# A minibinder against CdiI immunity protein domain-containing protein

The starting design was a 91-residue minibinder that rested helices 2 and 3 against its target, the CdiI immunity protein domain-containing protein of Amycolatopsis sp. WAC 04182. All structures and binding effects here were predicted by computation, and none was measured.

Target sequence: MEGTQKFLRNYVADAGSLDELRDDAARTAAWNPRPIRAALRAIDALISDPPRDGTLSWIVEFDAGWVLDDPSDSGAIEFLYRITEVLREVLDRAQR

Starting design: SYLGLPPEEAYEKLKEVLLTITPEERVAAQRKMKAILIKKFGYSPEDAGEAAHKVHKVYRRVQKNPGFTLEEIAKIPSPQHARVFLEGYFN

The two are predicted to dock like this:
């Protein structure tokens, strides 16, 4: 939980778009991929065992500042899946 | 209506609002902004979400540094984004 909130605050909240998030994460991964790997693992774990009703949507909308079309935890999980797609792409590129 | 504000006035008013807005008011205004962008301006839900998030980015910057300039704000949201956020916030 805390690792996901920290990543959302440090990377997702400051990025103006998912493309900017990709660029920011790629710059980090170019010299140290470990924080990106840790974030990906934390988000994957959160999706697999989500907290109580309303917690994920609150984190995404209030902490990260991304207002969801579906403000439920299901909508938040869908947003987090998109984040993991970005992070996997970044890590794949950094490994080459 | 706030939809007709000149760019400089829209950014100035946006900064003024974001300096004192509560988190609950901000999220509500972002949701209304998305709805307006989709229904009146033809945005996809994805594009509307990104536009509303740019206002949150300004919010974080202004909260951290009240001296964040209008020039710096203009680099993040467009004047249309600022106008639509204000329209949702006040109406």
């Amino acid at each position: 939980m805390e690792g996901t909130q920290k990543f959302l605050r440090n990377y997702v909240a400051d990025a103006g778009s998912l493309d900017e998030l990709r660029d920011d994460a790629a710059r980090t991964a170019a010299w140290n991929p470990r924080p990106i790997r840790a974030a990906l693992r934390a988000i994957d774990a959160l999706i697999s065992d989500p907290p109580r009703d309303g917690t994920l949507s609150w984190i995404v909308e209030f902490d990260a500042g991304w207002v969801l079309d579906d403000p439920s935890d299901s909508g938040a999980i869908e947003f987090l899946y998109r984040i993991t797609e970005v992070l996997r792409e970044v890590l794949d590129r950094a490994q080459r | 209506s706030y939809l007709g504000l000149p760019p400089e006035e829209a950014y100035e008013k946006l900064k003024e609002v974001l300096l004192t807005i509560t988190p609950e008011e901000r999220v509500a205004a972002q949701r209304k902004m998305k709805a307006i962008l989709i229904k009146k301006f033809g945005y996809s839900p994805e594009d509307a979400g990104e536009a509303a998030h740019k206002v949150h980015k300004v919010y974080r910057r202004v909260q951290k540094n009240p001296g964040f300039t209008l020039e710096e704000i203009a680099k993040i949201p467009s004047p249309q984004h600022a106008r639509v956020f204000l329209e949702g916030y006040f109406n």

Binder helix 2 ran across target Glu61 and Phe62 and the loop from Gly65 to Asp69. Helix 3 lay between that loop and the target stretch from Arg9 to Glu20, with binder His53 hydrogen bonding to backbone on both sides. Each variant was built on the running best and compared with it.

## Helix 3 and the loops

The first substitution was Gly49 to Leu, where the glycine only grazed target Trp66. Predicted affinity rose, and the variant became the running best. Leucine packed against target Trp66 and Leu68, probably covering hydrophobic surface that glycine had left open.

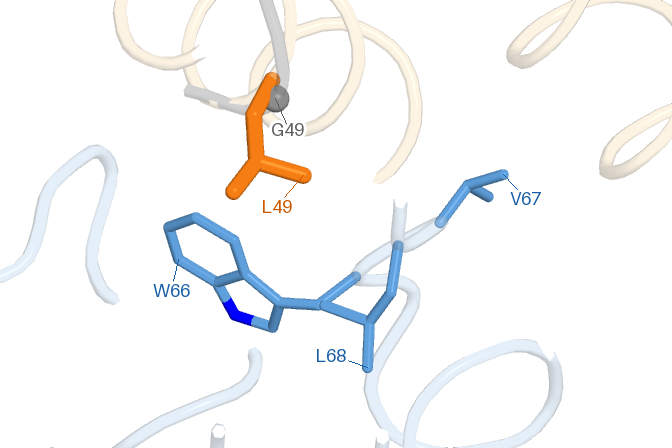
Gly49 to Leu beside target Trp66, Val67 and Leu68, with the old side chain in gray, the new one in orange and target residues in blue. Dashes in these pictures mark polar contacts in a single prediction; the text follows the consensus of the predictions, so the two can differ.

Gln30 to Asn was paired with Glu50 to Asp. Gln30 had hydrogen bonded to the target's Gly65 backbone and leaned on Val67, while Glu50 lay against target Ser17 and Trp66. The modelled interaction got much weaker, and the pair was dropped. No reliable pose emerged. Both side chains had been shortened, so lost reach at either could have been responsible.

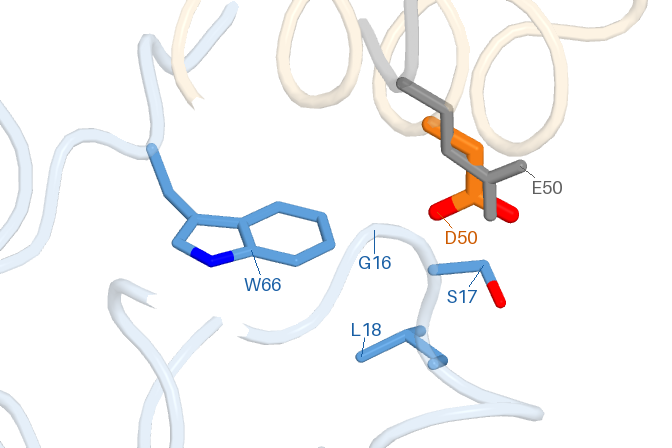
Glu50 to Asp with target Gly16, Ser17, Leu18 and Trp66.

His53 to Tyr altered the residue that hydrogen bonded to target Trp66 and to the backbone of Ala13, Ala15 and Gly65. This was computed to be strongly unfavorable, and histidine stayed. The binder could not be placed with confidence, perhaps because the larger ring did not fit between the target's loops.

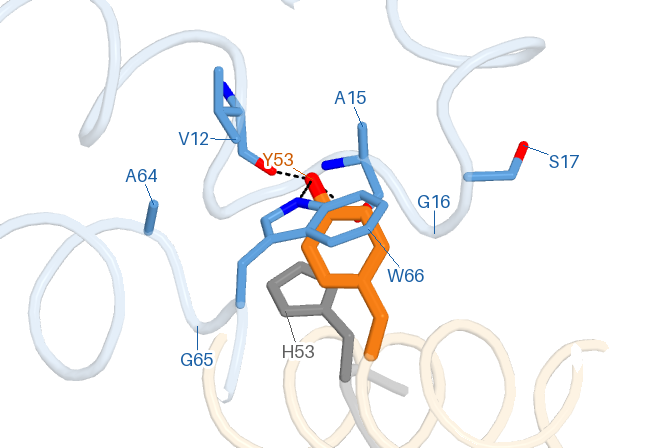
His53 to Tyr among target Val12, Ala15, Gly16, Gly65 and Trp66.

## Helix 2 and position 50

Arg26 to Glu came with Val27 to Ile. The arginine had hydrogen bonded to the target's Phe62 backbone, and the valine touched Phe62 and Val67. Predicted affinity fell sharply, so neither was kept. Ile27 retained its packing and added target Glu61, but Glu26 made no lasting contact. Glutamate cannot donate a hydrogen bond to a backbone carbonyl and may have been repelled by Glu61, though the extra bulk at 27 could also have mattered.

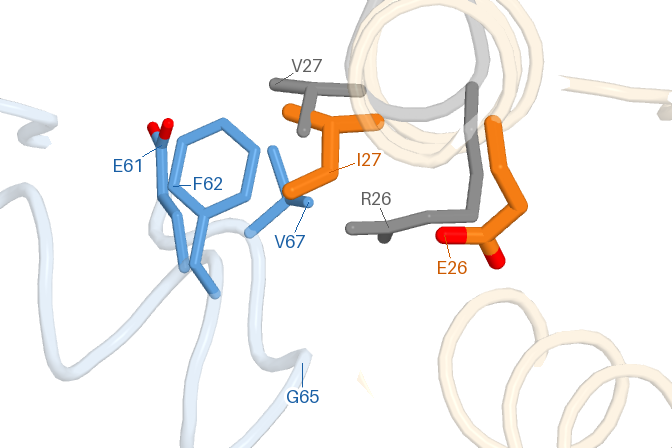
Val27 to Ile and Arg26 to Glu facing target Glu61, Phe62, Gly65 and Val67.

Another variant combined Gln30 to Val, at the contact with target Gly65 and Val67, and Glu50 to Asn, at the contact with Ser17 and Trp66. The predicted effect was strongly negative, and both were discarded. Val30 still touched Val67 but lacked the Gly65 hydrogen bond, and Asn50 kept only Ser17. Either loss could have contributed.

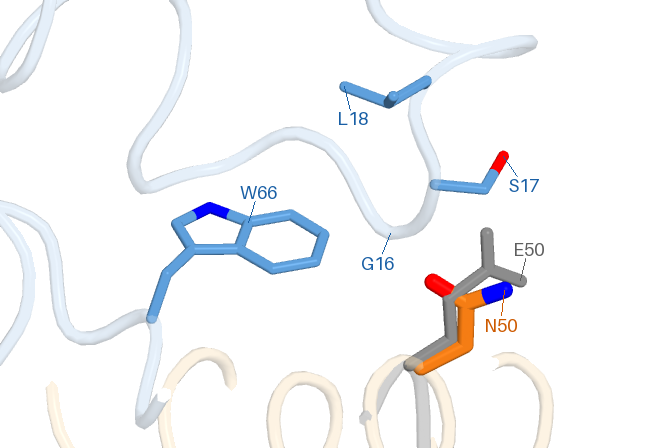
Glu50 to Asn near target Gly16, Ser17, Leu18 and Trp66.

Lys34 to Trp replaced a helix 2 residue that formed a salt bridge with target Asp69 and a hydrogen bond to the Val67 backbone. The modelled interaction weakened greatly, and lysine remained. Tryptophan merely rested on Asp69, and binder Arg26 and Val27 lost contacts too, suggesting that the bulky ring had displaced the helix.

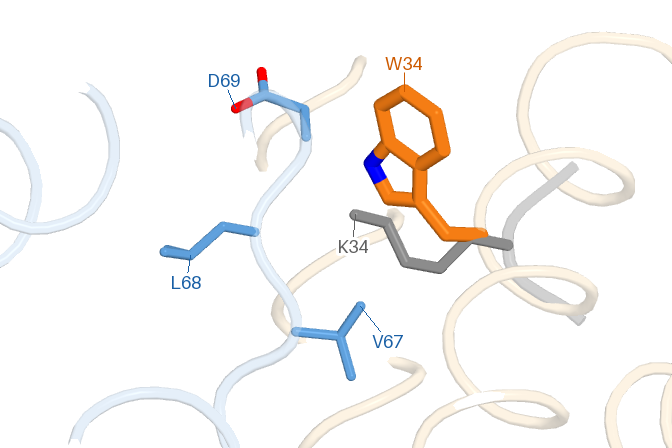
Lys34 to Trp beside target Val67, Leu68 and Asp69.

Glu50 to Asp was then tested alone, again at the contact with target Ser17 and Trp66. Predicted affinity fell, and the substitution was set aside. Aspartate kept the charge but no longer touched Trp66, which pointed to side-chain length. The decline was milder than when it came with Asn30, so that substitution had probably done harm as well.

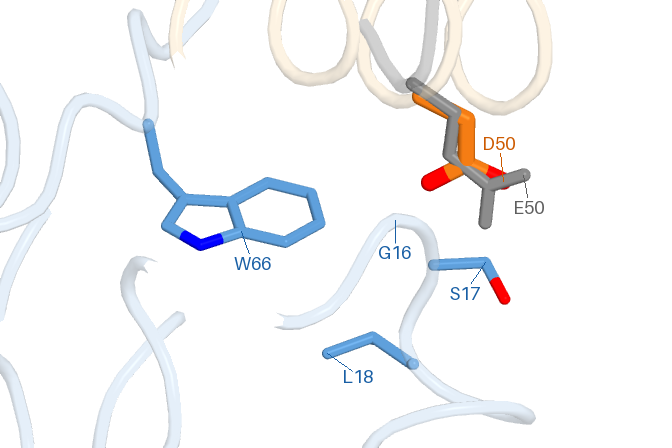
Glu50 to Asp with target Gly16, Ser17, Leu18 and Trp66.

Val27 to Met changed the small side chain nestled against target Phe62 and Val67. The result was computed to be highly unfavorable, and valine was retained. No dependable pose was found; the space between the helix and the target may have been too tight for a longer residue.

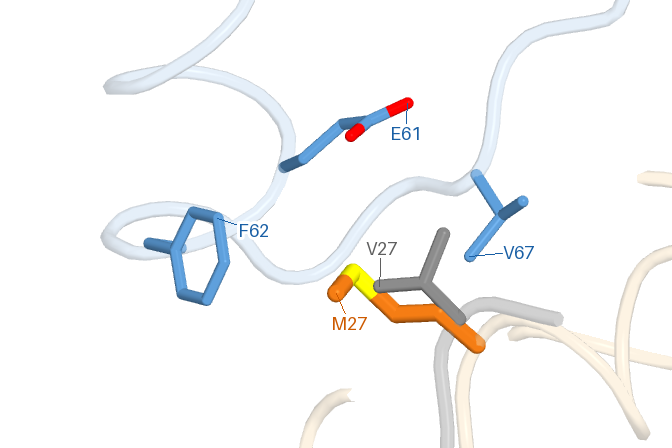
Val27 to Met facing target Glu61, Phe62 and Val67.

Pro23 to Ile, on helix 2 against target Phe62, was combined with Glu50 to His, against target Ser17 and Trp66. Predicted affinity was essentially unchanged, and the running best stood. Both new residues kept their predecessors' partners. Histidine's reach to Trp66 suggested that a sufficiently large polar residue could serve at 50 without a negative charge.

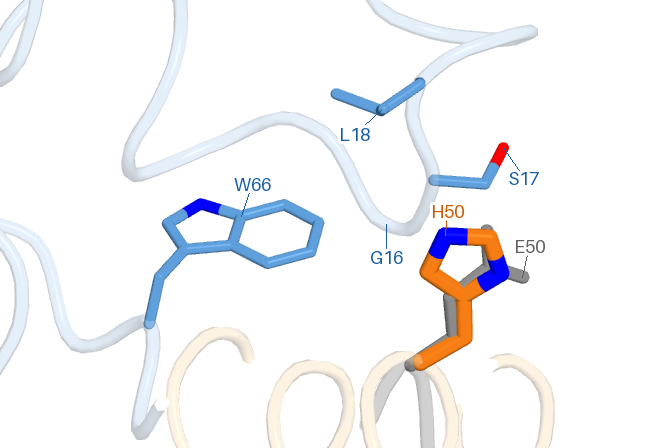
Glu50 to His near target Gly16, Ser17, Leu18 and Trp66.

## Around the Gly65 loop

His53 to Gln revisited the residue bonded to target Ala13, Ala15, Gly65 and Trp66. The modelled interaction got stronger, and this variant became the running best. Glutamine hydrogen bonded to the target backbone at Ala13, Ala64 and Trp66 and packed on Gly16 and Trp66, while binder Glu50 gained a bond to the Leu18 backbone. A slim, flexible amide that both donates and accepts hydrogen bonds probably suited this backbone-lined site better than a ring.

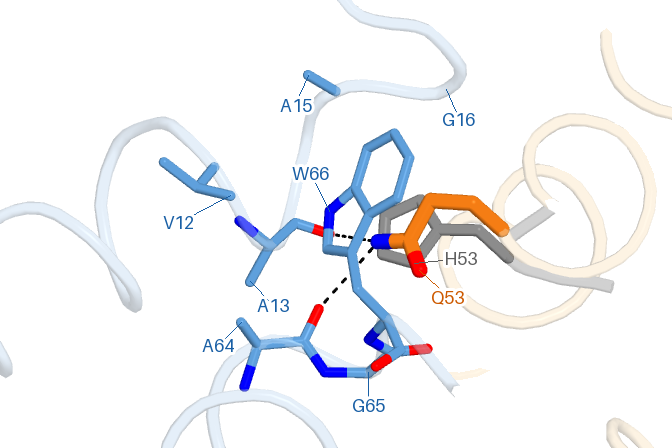
His53 to Gln among target Ala13, Gly16, Ala64, Gly65 and Trp66.

Gln30 to Met tested, on its own, the residue that bonded to the target's Gly65 backbone and lay on Val67. Predicted affinity dropped steeply, so glutamine stayed. Methionine, similar in length, kept the packing but lost the hydrogen bond. Together with the Asn and Val variants, this suggested that the position needed both reach and a polar tip.

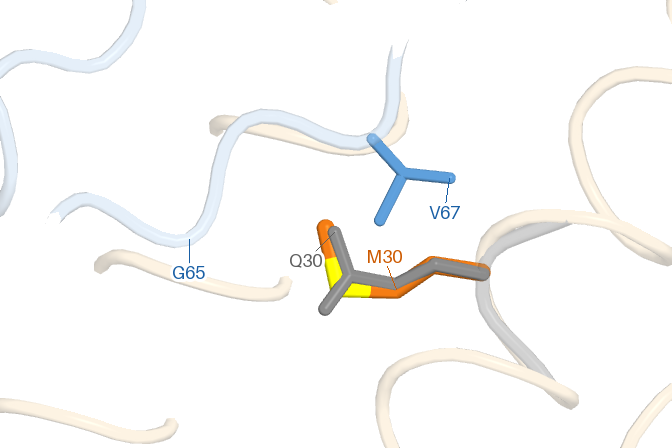
Gln30 to Met beside target Gly65 and Val67.

Val27 to Tyr, at the contact with target Phe62 and Val67, was joined by Pro45 to Arg, where the helix 3 proline just brushed target Asp69. The predicted effect was severely negative, and neither was carried forward. The complex had no trustworthy pose. Crowding at 27 would match the methionine result, although Arg45 was not tested separately.

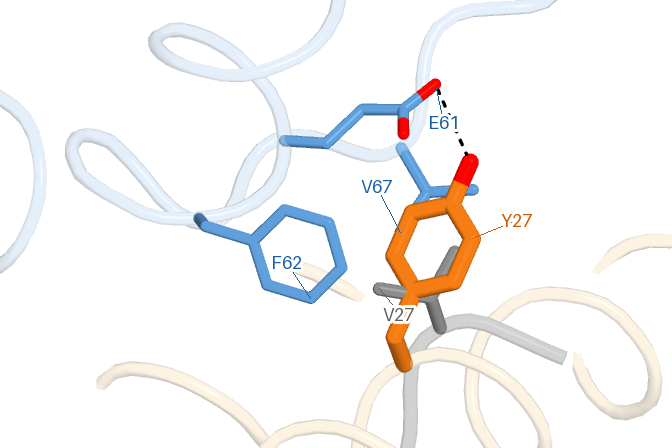
Val27 to Tyr facing target Glu61, Phe62 and Val67.

## The margins of the interface

Glu12 to Lys reversed a charge on binder helix 1, at a position with no stable target contact. It was computed to be neutral and was not adopted. Lysine made no lasting contact either, presumably being too far from the interface.

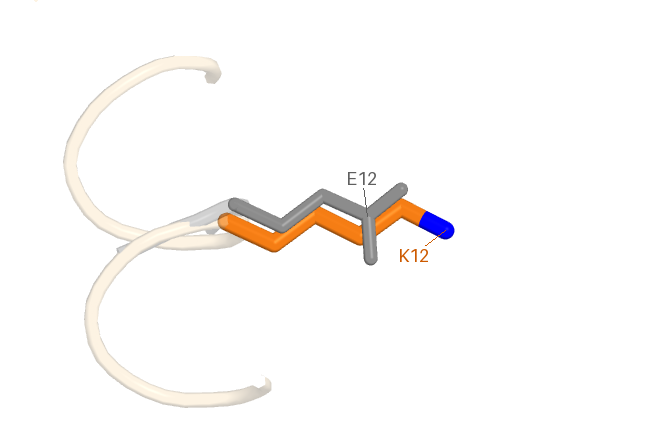
Glu12 to Lys, with no target residue close enough to be drawn.

Pro45 to Lys changed the residue that lightly touched target Asp69. The modelled interaction stayed about the same, so proline was left in place. Lysine packed against Asp69 without forming a salt bridge, and placing opposite charges near each other was apparently not enough.

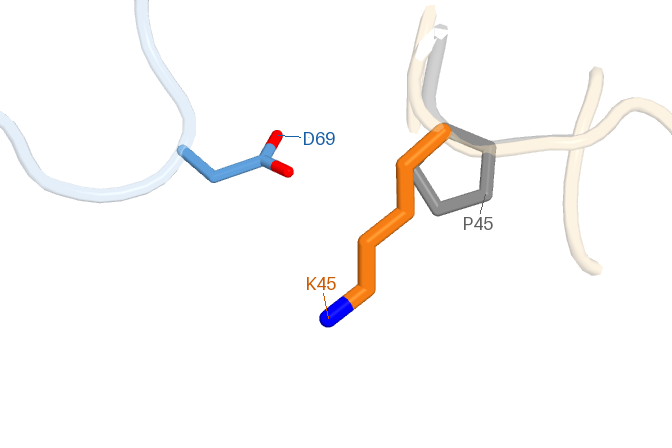
Pro45 to Lys beside target Asp69.

Leu49 to Gly, reversing the first substitution, was made together with Pro77 to Ala. The leucine had packed on target Trp66 and Leu68, and the proline sat in a binder loop without steady target contact. Predicted affinity rose, and the pair entered the running best. Gly49 only skimmed Trp66, and Ala77 stayed off the interface. Along helix 2, Arg26 and Val27 shifted toward target Glu61, and Lys34 regained packing on Val67. The contacts did not clearly explain the gain, and neither substitution could be credited alone. Leucine's earlier benefit may have depended on His53.

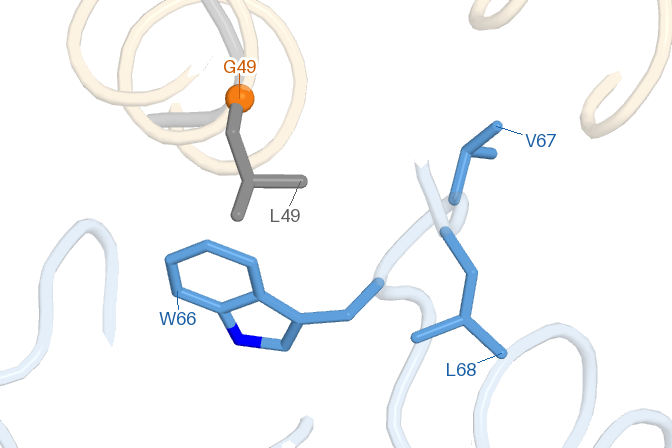
Leu49 to Gly beside target Trp66, Val67 and Leu68.

## Charged side chains on helices 2 and 3

Arg31 to Lys kept the charge of a residue that formed a salt bridge with target Glu61 and packed on Val67. The predicted effect was strongly negative, and arginine remained. Lysine preserved both interactions, so the contacts left the loss unexplained. The shape of arginine's broad, flat guanidinium group may have mattered.

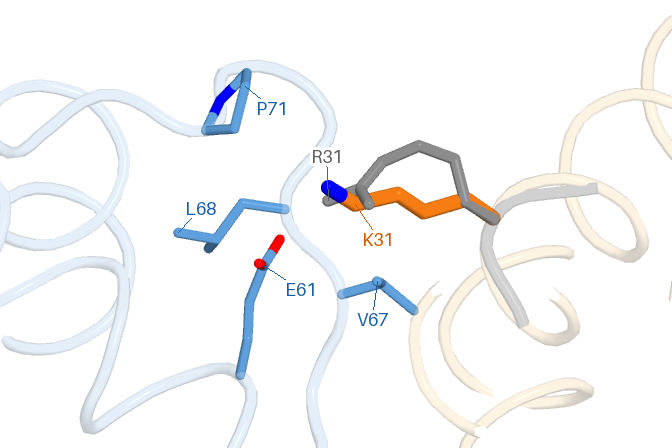
Arg31 to Lys with target Glu61, Val67, Leu68 and Pro71.

Lys34 to Met removed the charge from a side chain that paired with target Asp69 and both bonded to and packed on Val67. Predicted affinity held level, and the running best was unchanged. Methionine kept only the Val67 packing, while small contacts appeared elsewhere. The salt bridge thus seemed dispensable, making bulk the likelier problem with tryptophan.

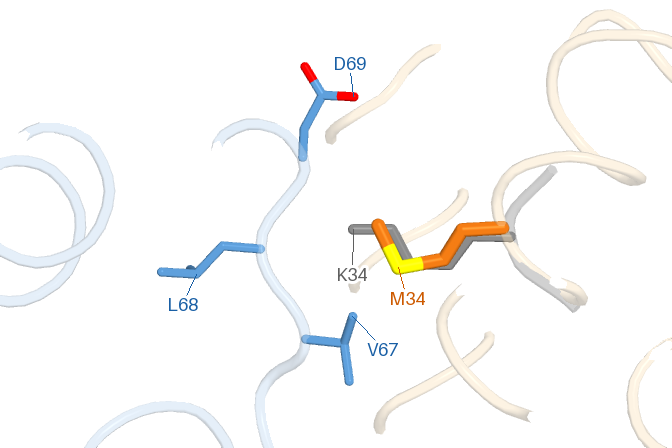
Lys34 to Met beside target Val67, Leu68 and Asp69.

Glu50 to Leu replaced a residue whose only steady partner was now target Ser17. This was computed to be very unfavorable and was not kept. Leucine still touched Ser17, but binder Gln53 lost its hydrogen bonds to the Ala64 and Trp66 backbone. A branched, nonpolar side chain may have disturbed this polar neighborhood.

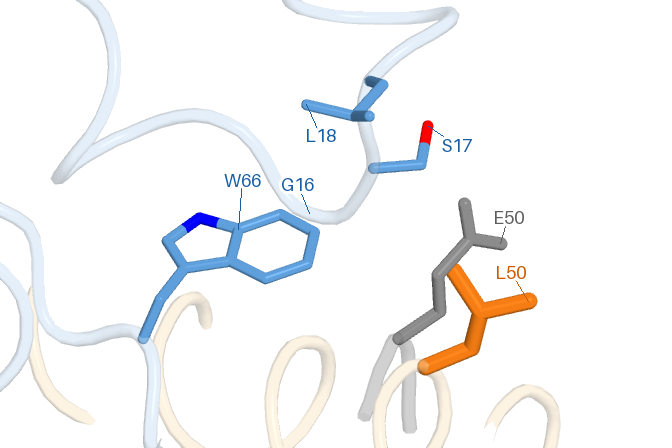
Glu50 to Leu near target Gly16, Ser17, Leu18 and Trp66.

## The overall best design

The overall best differed from the start by His53 to Gln and Pro77 to Ala, with glycine restored at 49. Its predicted affinity was far higher than the starting design's, and its interface was modelled with confidence.

Final design: SYLGLPPEEAYEKLKEVLLTITPEERVAAQRKMKAILIKKFGYSPEDAGEAAQKVHKVYRRVQKNPGFTLEEIAKIASPQHARVFLEGYFN

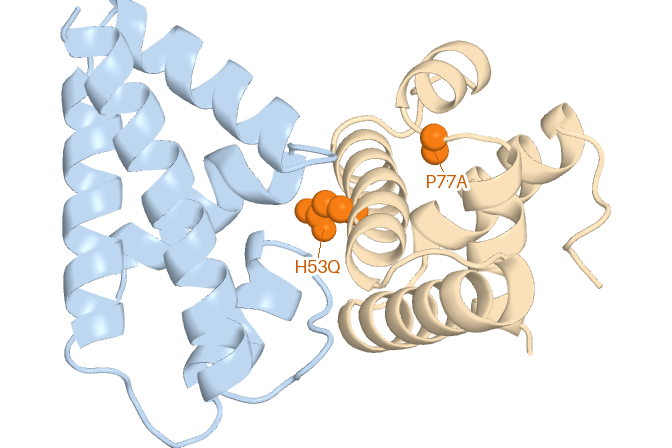
The whole final complex, with the target in pale blue, the binder in pale orange and side chains that differ from the start as orange spheres.

## What this target wants from a binder

The predictions favored polar side chains able to reach the target's exposed backbone: Gln53 between the loops and Gln30 at target Gly65. Along helix 2 they favored a compact Val27 on target Phe62, and arginine specifically at 31, against Glu61 and Val67. Arg26 also bonded to target backbone, though its role was never isolated.

Position 50 did best with a long polar residue, glutamate or possibly histidine, and position 34 with a slender one, lysine or methionine. Binder Lys57, Arg60, Arg61 and Lys64 formed salt bridges with target Asp14 or Glu20, and Glu46 with target Arg82, but none was varied. The preference at 49 remained unsettled.

The predictions argued against larger residues at 27, tryptophan at 34, tyrosine at 53, and short or nonpolar side chains at 30 and 50. Even swaps that preserved charge, at 31 and 50, lowered predicted affinity.